Substitutions in an antibody Fv against an actinomycete response regulator

Target, a response regulator transcription factor from Actinomycetes (possibly a single domain of it): MSSREELTDRELSILRALQGPATQREIGAALFLSINTVKAYNKSLYRKLGVASRHDAVTAARELGLI

Starting antibody Fv: VH: QVQLVQSGAEVKKPGSSVKVSCKASGYGSNTYNINWVRQAPGQGLEWMGWISPEEGNTYYNPKFKGRVTITADKSTSTAYMELSSLRSEDTAVYYCARQGKNYAMAYWGQGTTVTVSS VL: DIVMTQSPDSLAVSLGERATINCRSSQSLDYGNLPPRLEWYQQKPGQPPKLLIYKVSNRASGVPDRFSGSGSGTDFTLTISSLQAEDVAVYYCFHATRGPRTFGGGTKVEIK

Computed backbone of the complex, before any changes:
Amino acid sequence: MSSREELTDRELSILRALQGPATQREIGAALFLSINTVKAYNKSLYRKLGVASRHDAVTAARELGLI
Amino acid sequence: QVQLVQSGAEVKKPGSSVKVSCKASGYGSNTYNINWVRQAPGQGLEWMGWISPEEGNTYYNPKFKGRVTITADKSTSTAYMELSSLRSEDTAVYYCARQGKNYAMAYWGQGTTVTVSS
Amino acid sequence: DIVMTQSPDSLAVSLGERATINCRSSQSLDYGNLPPRLEWYQQKPGQPPKLLIYKVSNRASGVPDRFSGSGSGTDFTLTISSLQAEDVAVYYCFHATRGPRTFGGGTKVEIK
Repeated sequence: MSSREELTDRELSILRALQGPATQREIGAALFLSINTVKAYNKSLYRKLGVASRHDAVTAARELGLI
Repeated sequence: QVQLVQSGAEVKKPGSSVKVSCKASGYGSNTYNINWVRQAPGQGLEWMGWISPEEGNTYYNPKFKGRVTITADKSTSTAYMELSSLRSEDTAVYYCARQGKNYAMAYWGQGTTVTVSS
Repeated sequence: DIVMTQSPDSLAVSLGERATINCRSSQSLDYGNLPPRLEWYQQKPGQPPKLLIYKVSNRASGVPDRFSGSGSGTDFTLTISSLQAEDVAVYYCFHATRGPRTFGGGTKVEIK
């Protein structure tokens, strides 16, 4: 039907963490992920939301009622 | 099993306020957004706003111009919708509806009839 | 605000026949690369609404496979392939994309 993809549970966990002041490294530490893994999740969720920044990702997630 | 139970029917005078409660039980009761939707007699559905109980975020339909306030008490898993400065056209059934994992309104309360009459 | 316009306002269909309900949004419901958040709700007299379809074409849990959704952009359709007596209801489309969420005006489905 569509080439569109839903956010995964891990991407949502990252997105919730992006609401606060934590750096990518701090998010990784809290979620038991390497910084490179966090960056990969950020790239994926940004692509799915059609955004290019942390601020815009959080804004989109709130607008969609995901958080 | 997810269940939403709303407070009972209310009869109110114009200019007063009403506060409707919605107690959620089952998995995700504080995780997923609670929406409020109303339906005037013989009319369609109207979305009023939502709250994210876990995050504290709210979003309101500007049509109500600040007359609606949605809150949540996580300790009781209860959401509230307060509508102030009531008018006769606010007479409606008020529903709470919780989002599911698909982020659509999968679970609905039984509805609360609010009647505004002079 | 995104306006959701349903057609027809009412529809009478014989048992076992196809019912088709259209919904048009005033703006595209595309949002990034996510599935569009276009939903269909069924409401029977005296009952709360019930989720039927989410993300255009996904049936909610327990919804019979005679219900299907389709569409993209601004044009969406709910189809009941073989109308049953228990399908007599009002059907609403709904968007959860940008700005205030809005429902369509509803389509009343009756048996001929």

Binder residues are marked HC (heavy chain) or LC (light chain) and numbered sequentially along each chain, not by an antibody scheme. Unmarked residues belong to the target. All structures and binding outcomes here were computed, not measured.

The site brought together the target's charged N-terminal loop (R4 to L7), helical patches around Q19, K48 and L64, and the C-terminal tail (G65 to I67). In the starting model, CDR-L1 reached across R4, K48, E63 and L64, while the heavy chain met Q19 and the tail. Each variant was compared with its parent, the best design up to that point.

When introduced into the starting binder, HC Y103F impaired predicted binding. Phenylalanine at this CDR-H3 position packed against L12 and L66 just as tyrosine had. Elsewhere, HC E55 lost touch with I67, while HC T31 gained a backbone hydrogen bond to R16 and LC P36 met R4. These contacts did not clearly explain the cost of removing the hydroxyl.

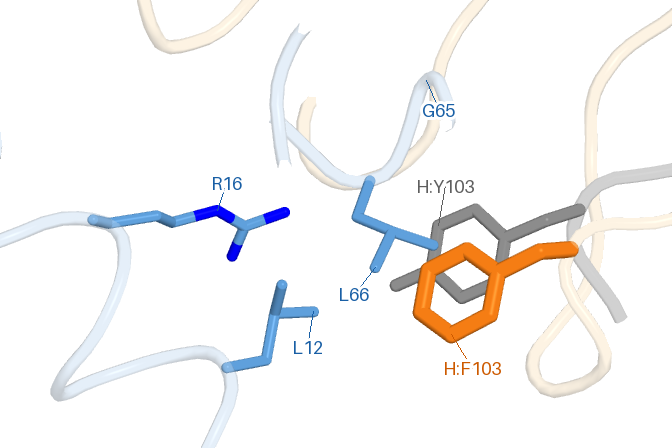
HC Y103F beside L12, R16, G65 and L66, with the old side chain in gray, the new one in orange and target residues in blue. Dashes in these pictures mark polar contacts in a single prediction; only those that persist from model to model count as bonds in the text.

For the HC N57D variant, predicted affinity fell sharply. The CDR-H2 asparagine had hydrogen-bonded to Q19, but with aspartate the model could not place the antibody reliably. The two side chains have nearly the same shape, so the added negative charge was a plausible cause.

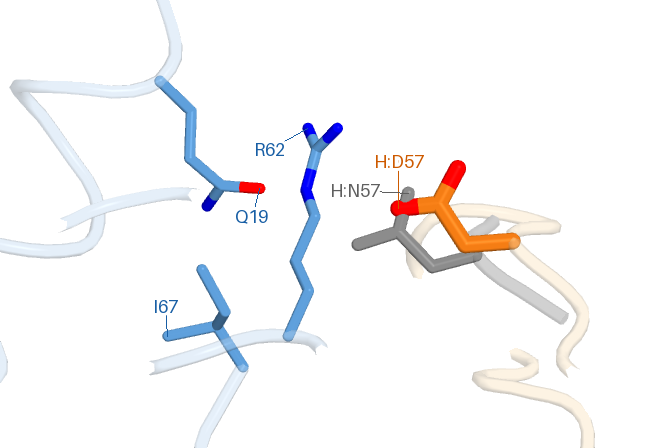
HC N57D near Q19, R62 and I67.

With LC P35H, modelled binding persisted essentially unchanged. Proline in CDR-L1 had rested against R4 and E5. Histidine kept both, reached E6 and made a backbone hydrogen bond with E5, while LC L34 lost its backbone bond to R4. Gains and losses may have cancelled, and the parent was kept.

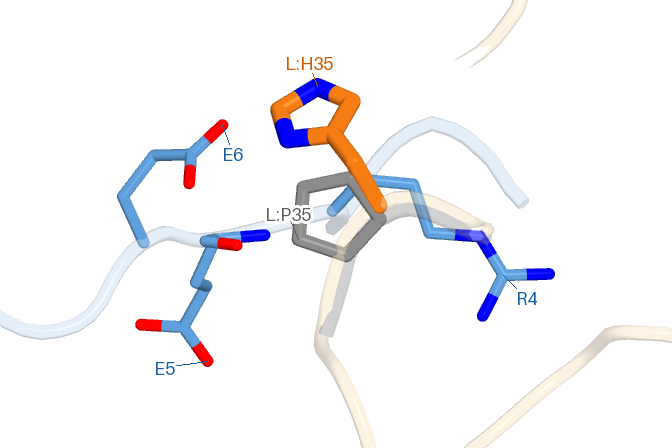
LC P35H alongside R4, E5 and E6.

The computed verdict on LC L34F was greatly reduced binding. This CDR-L1 leucine had packed against L7 and K48, with its backbone hydrogen-bonded to R4 and K48. Phenylalanine left no trustworthy arrangement of the complex, perhaps because a rigid ring could not fit the same space.

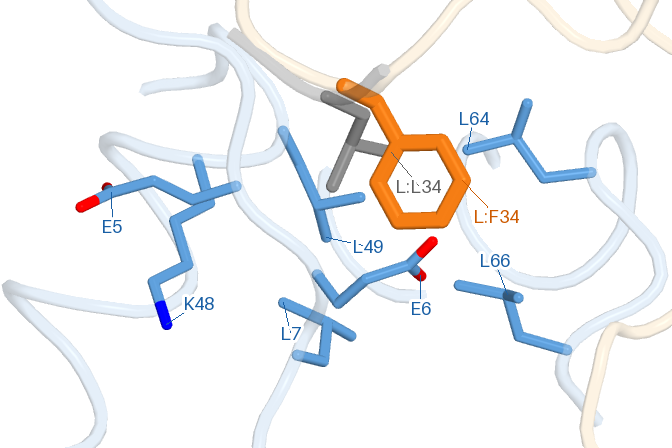
LC L34F among E5, E6, L7, K48, L49, L64 and L66.

Introducing HC N57H greatly improved predicted binding. Histidine gave up asparagine's hydrogen bond to Q19 and packed against R62, while HC E55 lost contact with I67. A flat, largely neutral ring can lie along an arginine side chain, which may have been worth more than the lost bond. Aspartate had offered no such surface. This variant became the parent.

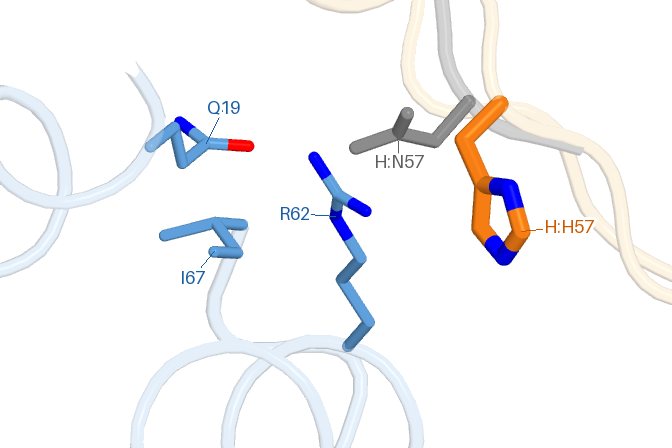
HC N57H near Q19, R62 and I67.

For the LC L34M variant, predicted affinity fell relative to the new parent. Methionine preserved leucine's backbone bonds and its packing on E6, L7 and K48, and even reached L49, although LC K55 no longer packed on E6. Extra reach brought no benefit, possibly because a flexible chain is costlier to hold in place than compact leucine.

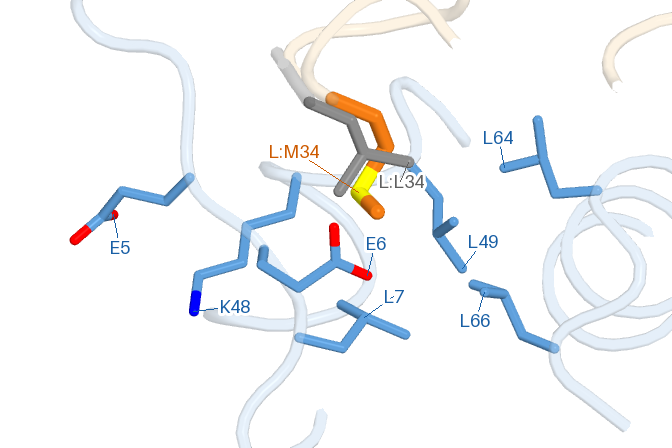
LC L34M among E5, E6, L7, K48, L49, L64 and L66.

With LC L34N, modelled binding deteriorated severely, and no dependable binding mode emerged. Asparagine is close to leucine in size but polar, so it presumably made a poor partner for L7 and the hydrocarbon part of K48. Size alone did not seem to satisfy this position.

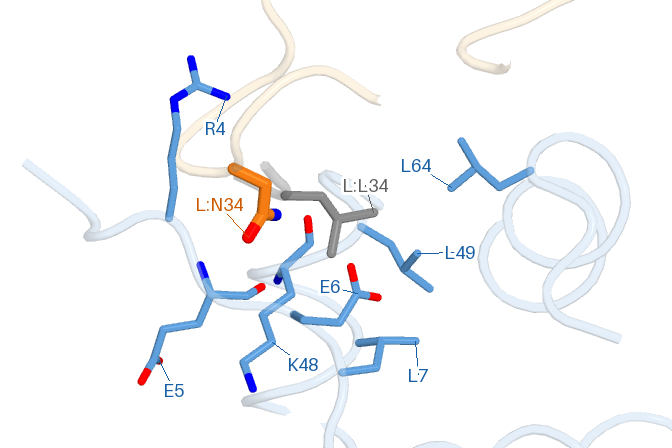
LC L34N overlaid on the parent's pose, with R4, E5, E6, L7, K48, L49 and L64.

The computed verdict on LC R37K was much weaker binding. In the parent, this CDR-L1 arginine formed a salt bridge with E6, whereas lysine packed on L64 instead. New hydrogen bonds from HC H57 to R62 and from HC Y103 to R16 did not compensate. Since the charge was unchanged, arginine's longer reach and broad guanidinium group were likely what mattered.

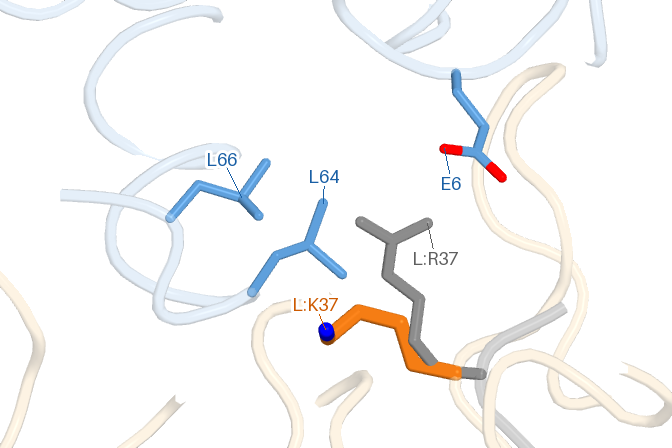
LC R37K near E6, L64 and L66.

Introducing HC Y103K had no appreciable effect on predicted binding. Lysine kept tyrosine's contact with L66, lost the one with L12 and placed its charge near the similarly charged R16. The contacts did not explain why this was tolerated when phenylalanine was not, although lysine and tyrosine both end in a polar group. The parent was retained.

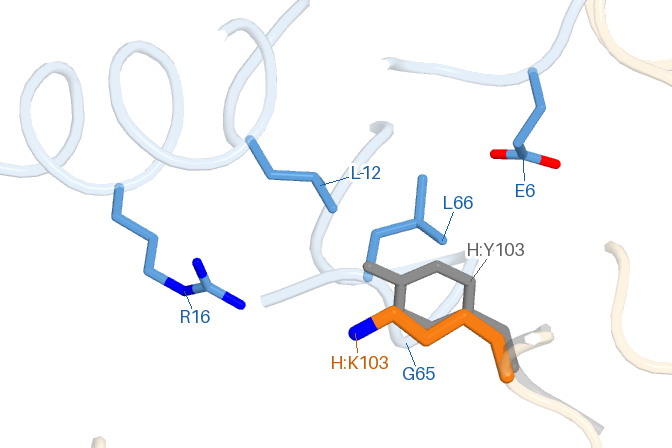
HC Y103K beside E6, L12, R16, G65 and L66.

For the LC Y31L variant, predicted affinity dropped steeply. This CDR-L1 tyrosine had lain against A60, E63 and L64 and hydrogen-bonded to E63. Leucine is shorter and has neither ring nor hydroxyl, which may be why the model lost confidence in the complex.

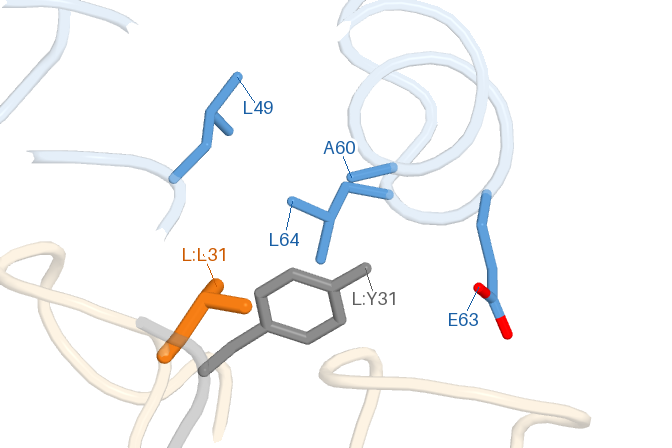
LC Y31L facing L49, A60, E63 and L64.

With HC W50Y, modelled binding deteriorated markedly. The CDR-H2 tryptophan had packed on G65, and tyrosine traded that contact for a hydrogen bond to the R62 backbone. LC G99 also gained a backbone bond to E63. Glycine leaves the main chain exposed, and covering it with a broad indole was apparently more valuable than these polar contacts.

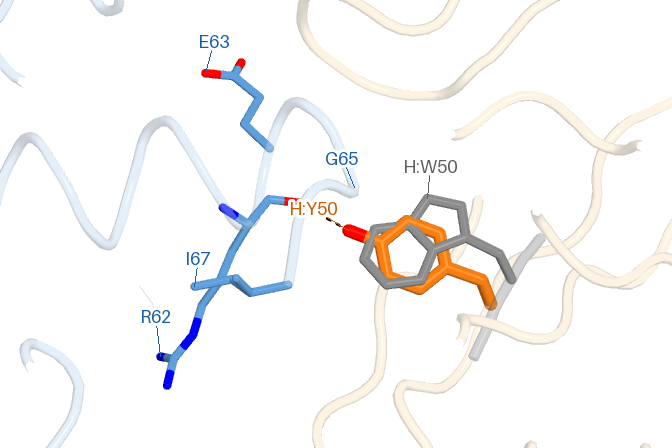
HC W50Y next to R62, E63, G65 and I67.

The computed verdict on LC P35K was reduced binding. Where proline had packed on R4 and E5, lysine packed on R4 and E6, bonded to the E5 backbone and formed a salt bridge with E6. However, LC R37 lost its own bridge to E6, and LC L34 lost both backbone bonds. The new charge seemed to compete with an existing partner and disturb the loop more than histidine had.

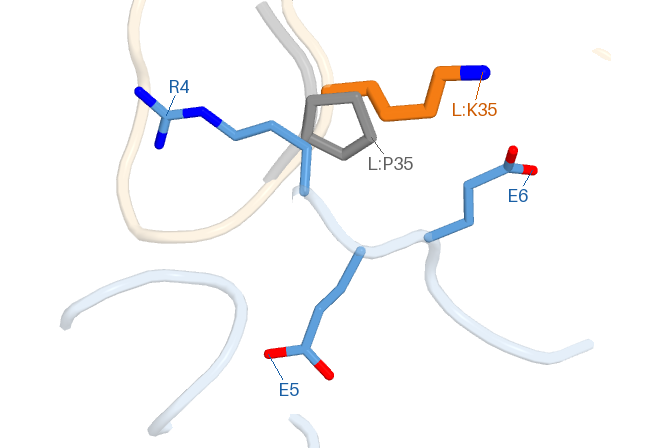
LC P35K alongside R4, E5 and E6.

Introducing LC Y31M badly impaired predicted binding, leaving the antibody without a well-defined position on the target. Methionine is longer and more adaptable than leucine, but it too lacks tyrosine's flat face and its hydrogen-bond donor for E63. Hydrophobicity alone appeared insufficient.

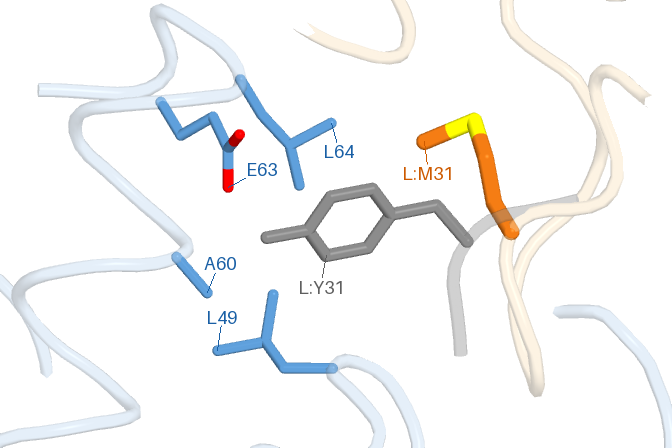
LC Y31M overlaid on the parent's pose, with L49, A60, E63 and L64.

For the HC S52V variant, predicted affinity rose. Serine in CDR-H2 had only grazed I67, whereas valine packed against it, a natural pairing of branched hydrophobic side chains. Neighbours gained contacts too: HC W50 with L64, HC E55 with I67, and HC H57 through a hydrogen bond to R62. Valine probably filled a gap beside the tail. It was carried forward with HC N57H as the new parent.

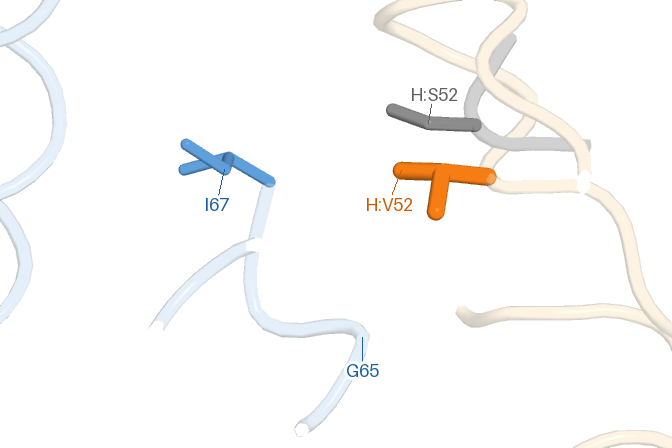
HC S52V next to G65 and I67.

With LC A96F, modelled binding improved. Like alanine, phenylalanine at this CDR-L3 position made only marginal contact with L64. HC E55 gained a hydrogen bond to Q19, while HC H57 lost its bond to R62 and LC R37 lost its contacts with L64. Direct contacts did not account for the gain, though the ring may have supported the surrounding loops. This variant became the parent.

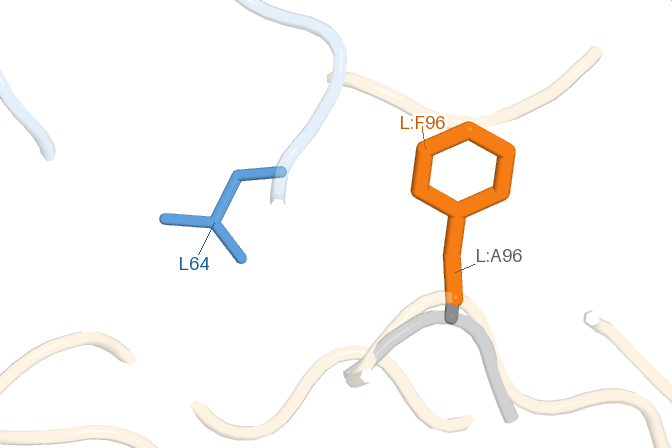
LC A96F near L64.

The computed verdict on LC Y31L, now made in this parent, was again greatly reduced binding. Without tyrosine's packing on A60, E63 and L64 and its bond to E63, the model found no convincing complex. Gains elsewhere had apparently not made this residue dispensable.

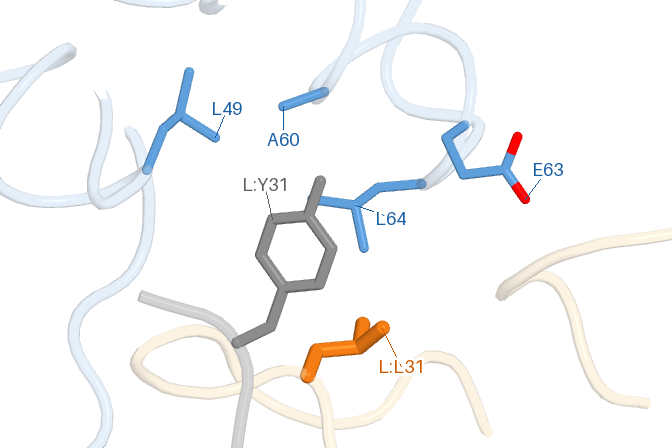
LC Y31L facing L49, A60, E63 and L64.

Introducing LC L34W severely impaired predicted binding. Leucine had still been packed against L7 and K48, with backbone bonds to R4 and K48, and tryptophan yielded no reliable placement. As with phenylalanine, the simplest inference was that an aromatic side chain was too bulky here.

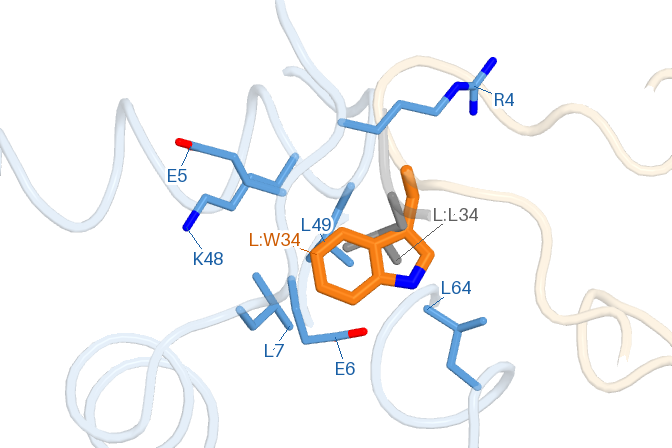
LC L34W overlaid on the parent's pose, with R4, E5, E6, L7, K48, L49 and L64.

The best design overall combined HC S52V/N57H with LC A96F. It was predicted to bind far better than the starting antibody, through a confidently modelled interface.

Final sequence: VH: QVQLVQSGAEVKKPGSSVKVSCKASGYGSNTYNINWVRQAPGQGLEWMGWIVPEEGHTYYNPKFKGRVTITADKSTSTAYMELSSLRSEDTAVYYCARQGKNYAMAYWGQGTTVTVSS VL: DIVMTQSPDSLAVSLGERATINCRSSQSLDYGNLPPRLEWYQQKPGQPPKLLIYKVSNRASGVPDRFSGSGSGTDFTLTISSLQAEDVAVYYCFHFTRGPRTFGGGTKVEIK

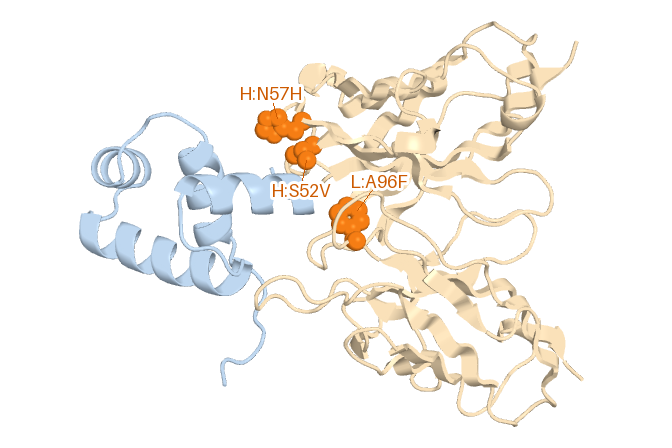
The final complex, with the target in pale blue, the binder in pale orange and side chains that differ from the start as orange spheres.

For this target, the predictions favored a well-preserved CDR-L1: tyrosine at LC 31 against A60, E63 and L64, leucine at LC 34 against L7 and K48, and arginine at LC 37 to pair with E6. At the C-terminal end, they favored tryptophan at HC 50 over G65, a small branched hydrophobic residue at HC 52 against I67, and histidine at HC 57 against R62. Phenylalanine at LC 96 helped, probably indirectly. There was some latitude at LC 35 (proline or histidine) and HC 103 (tyrosine or lysine).

The predictions argued against non-aromatic replacements at LC 31, bulky, polar or flexible ones at LC 34, lysine at LC 35 or LC 37, a smaller ring at HC 50, a negative charge at HC 57 and phenylalanine at HC 103. Broadly, they favored closer packing around the target's C-terminus over new polar contacts gained at the expense of existing ones.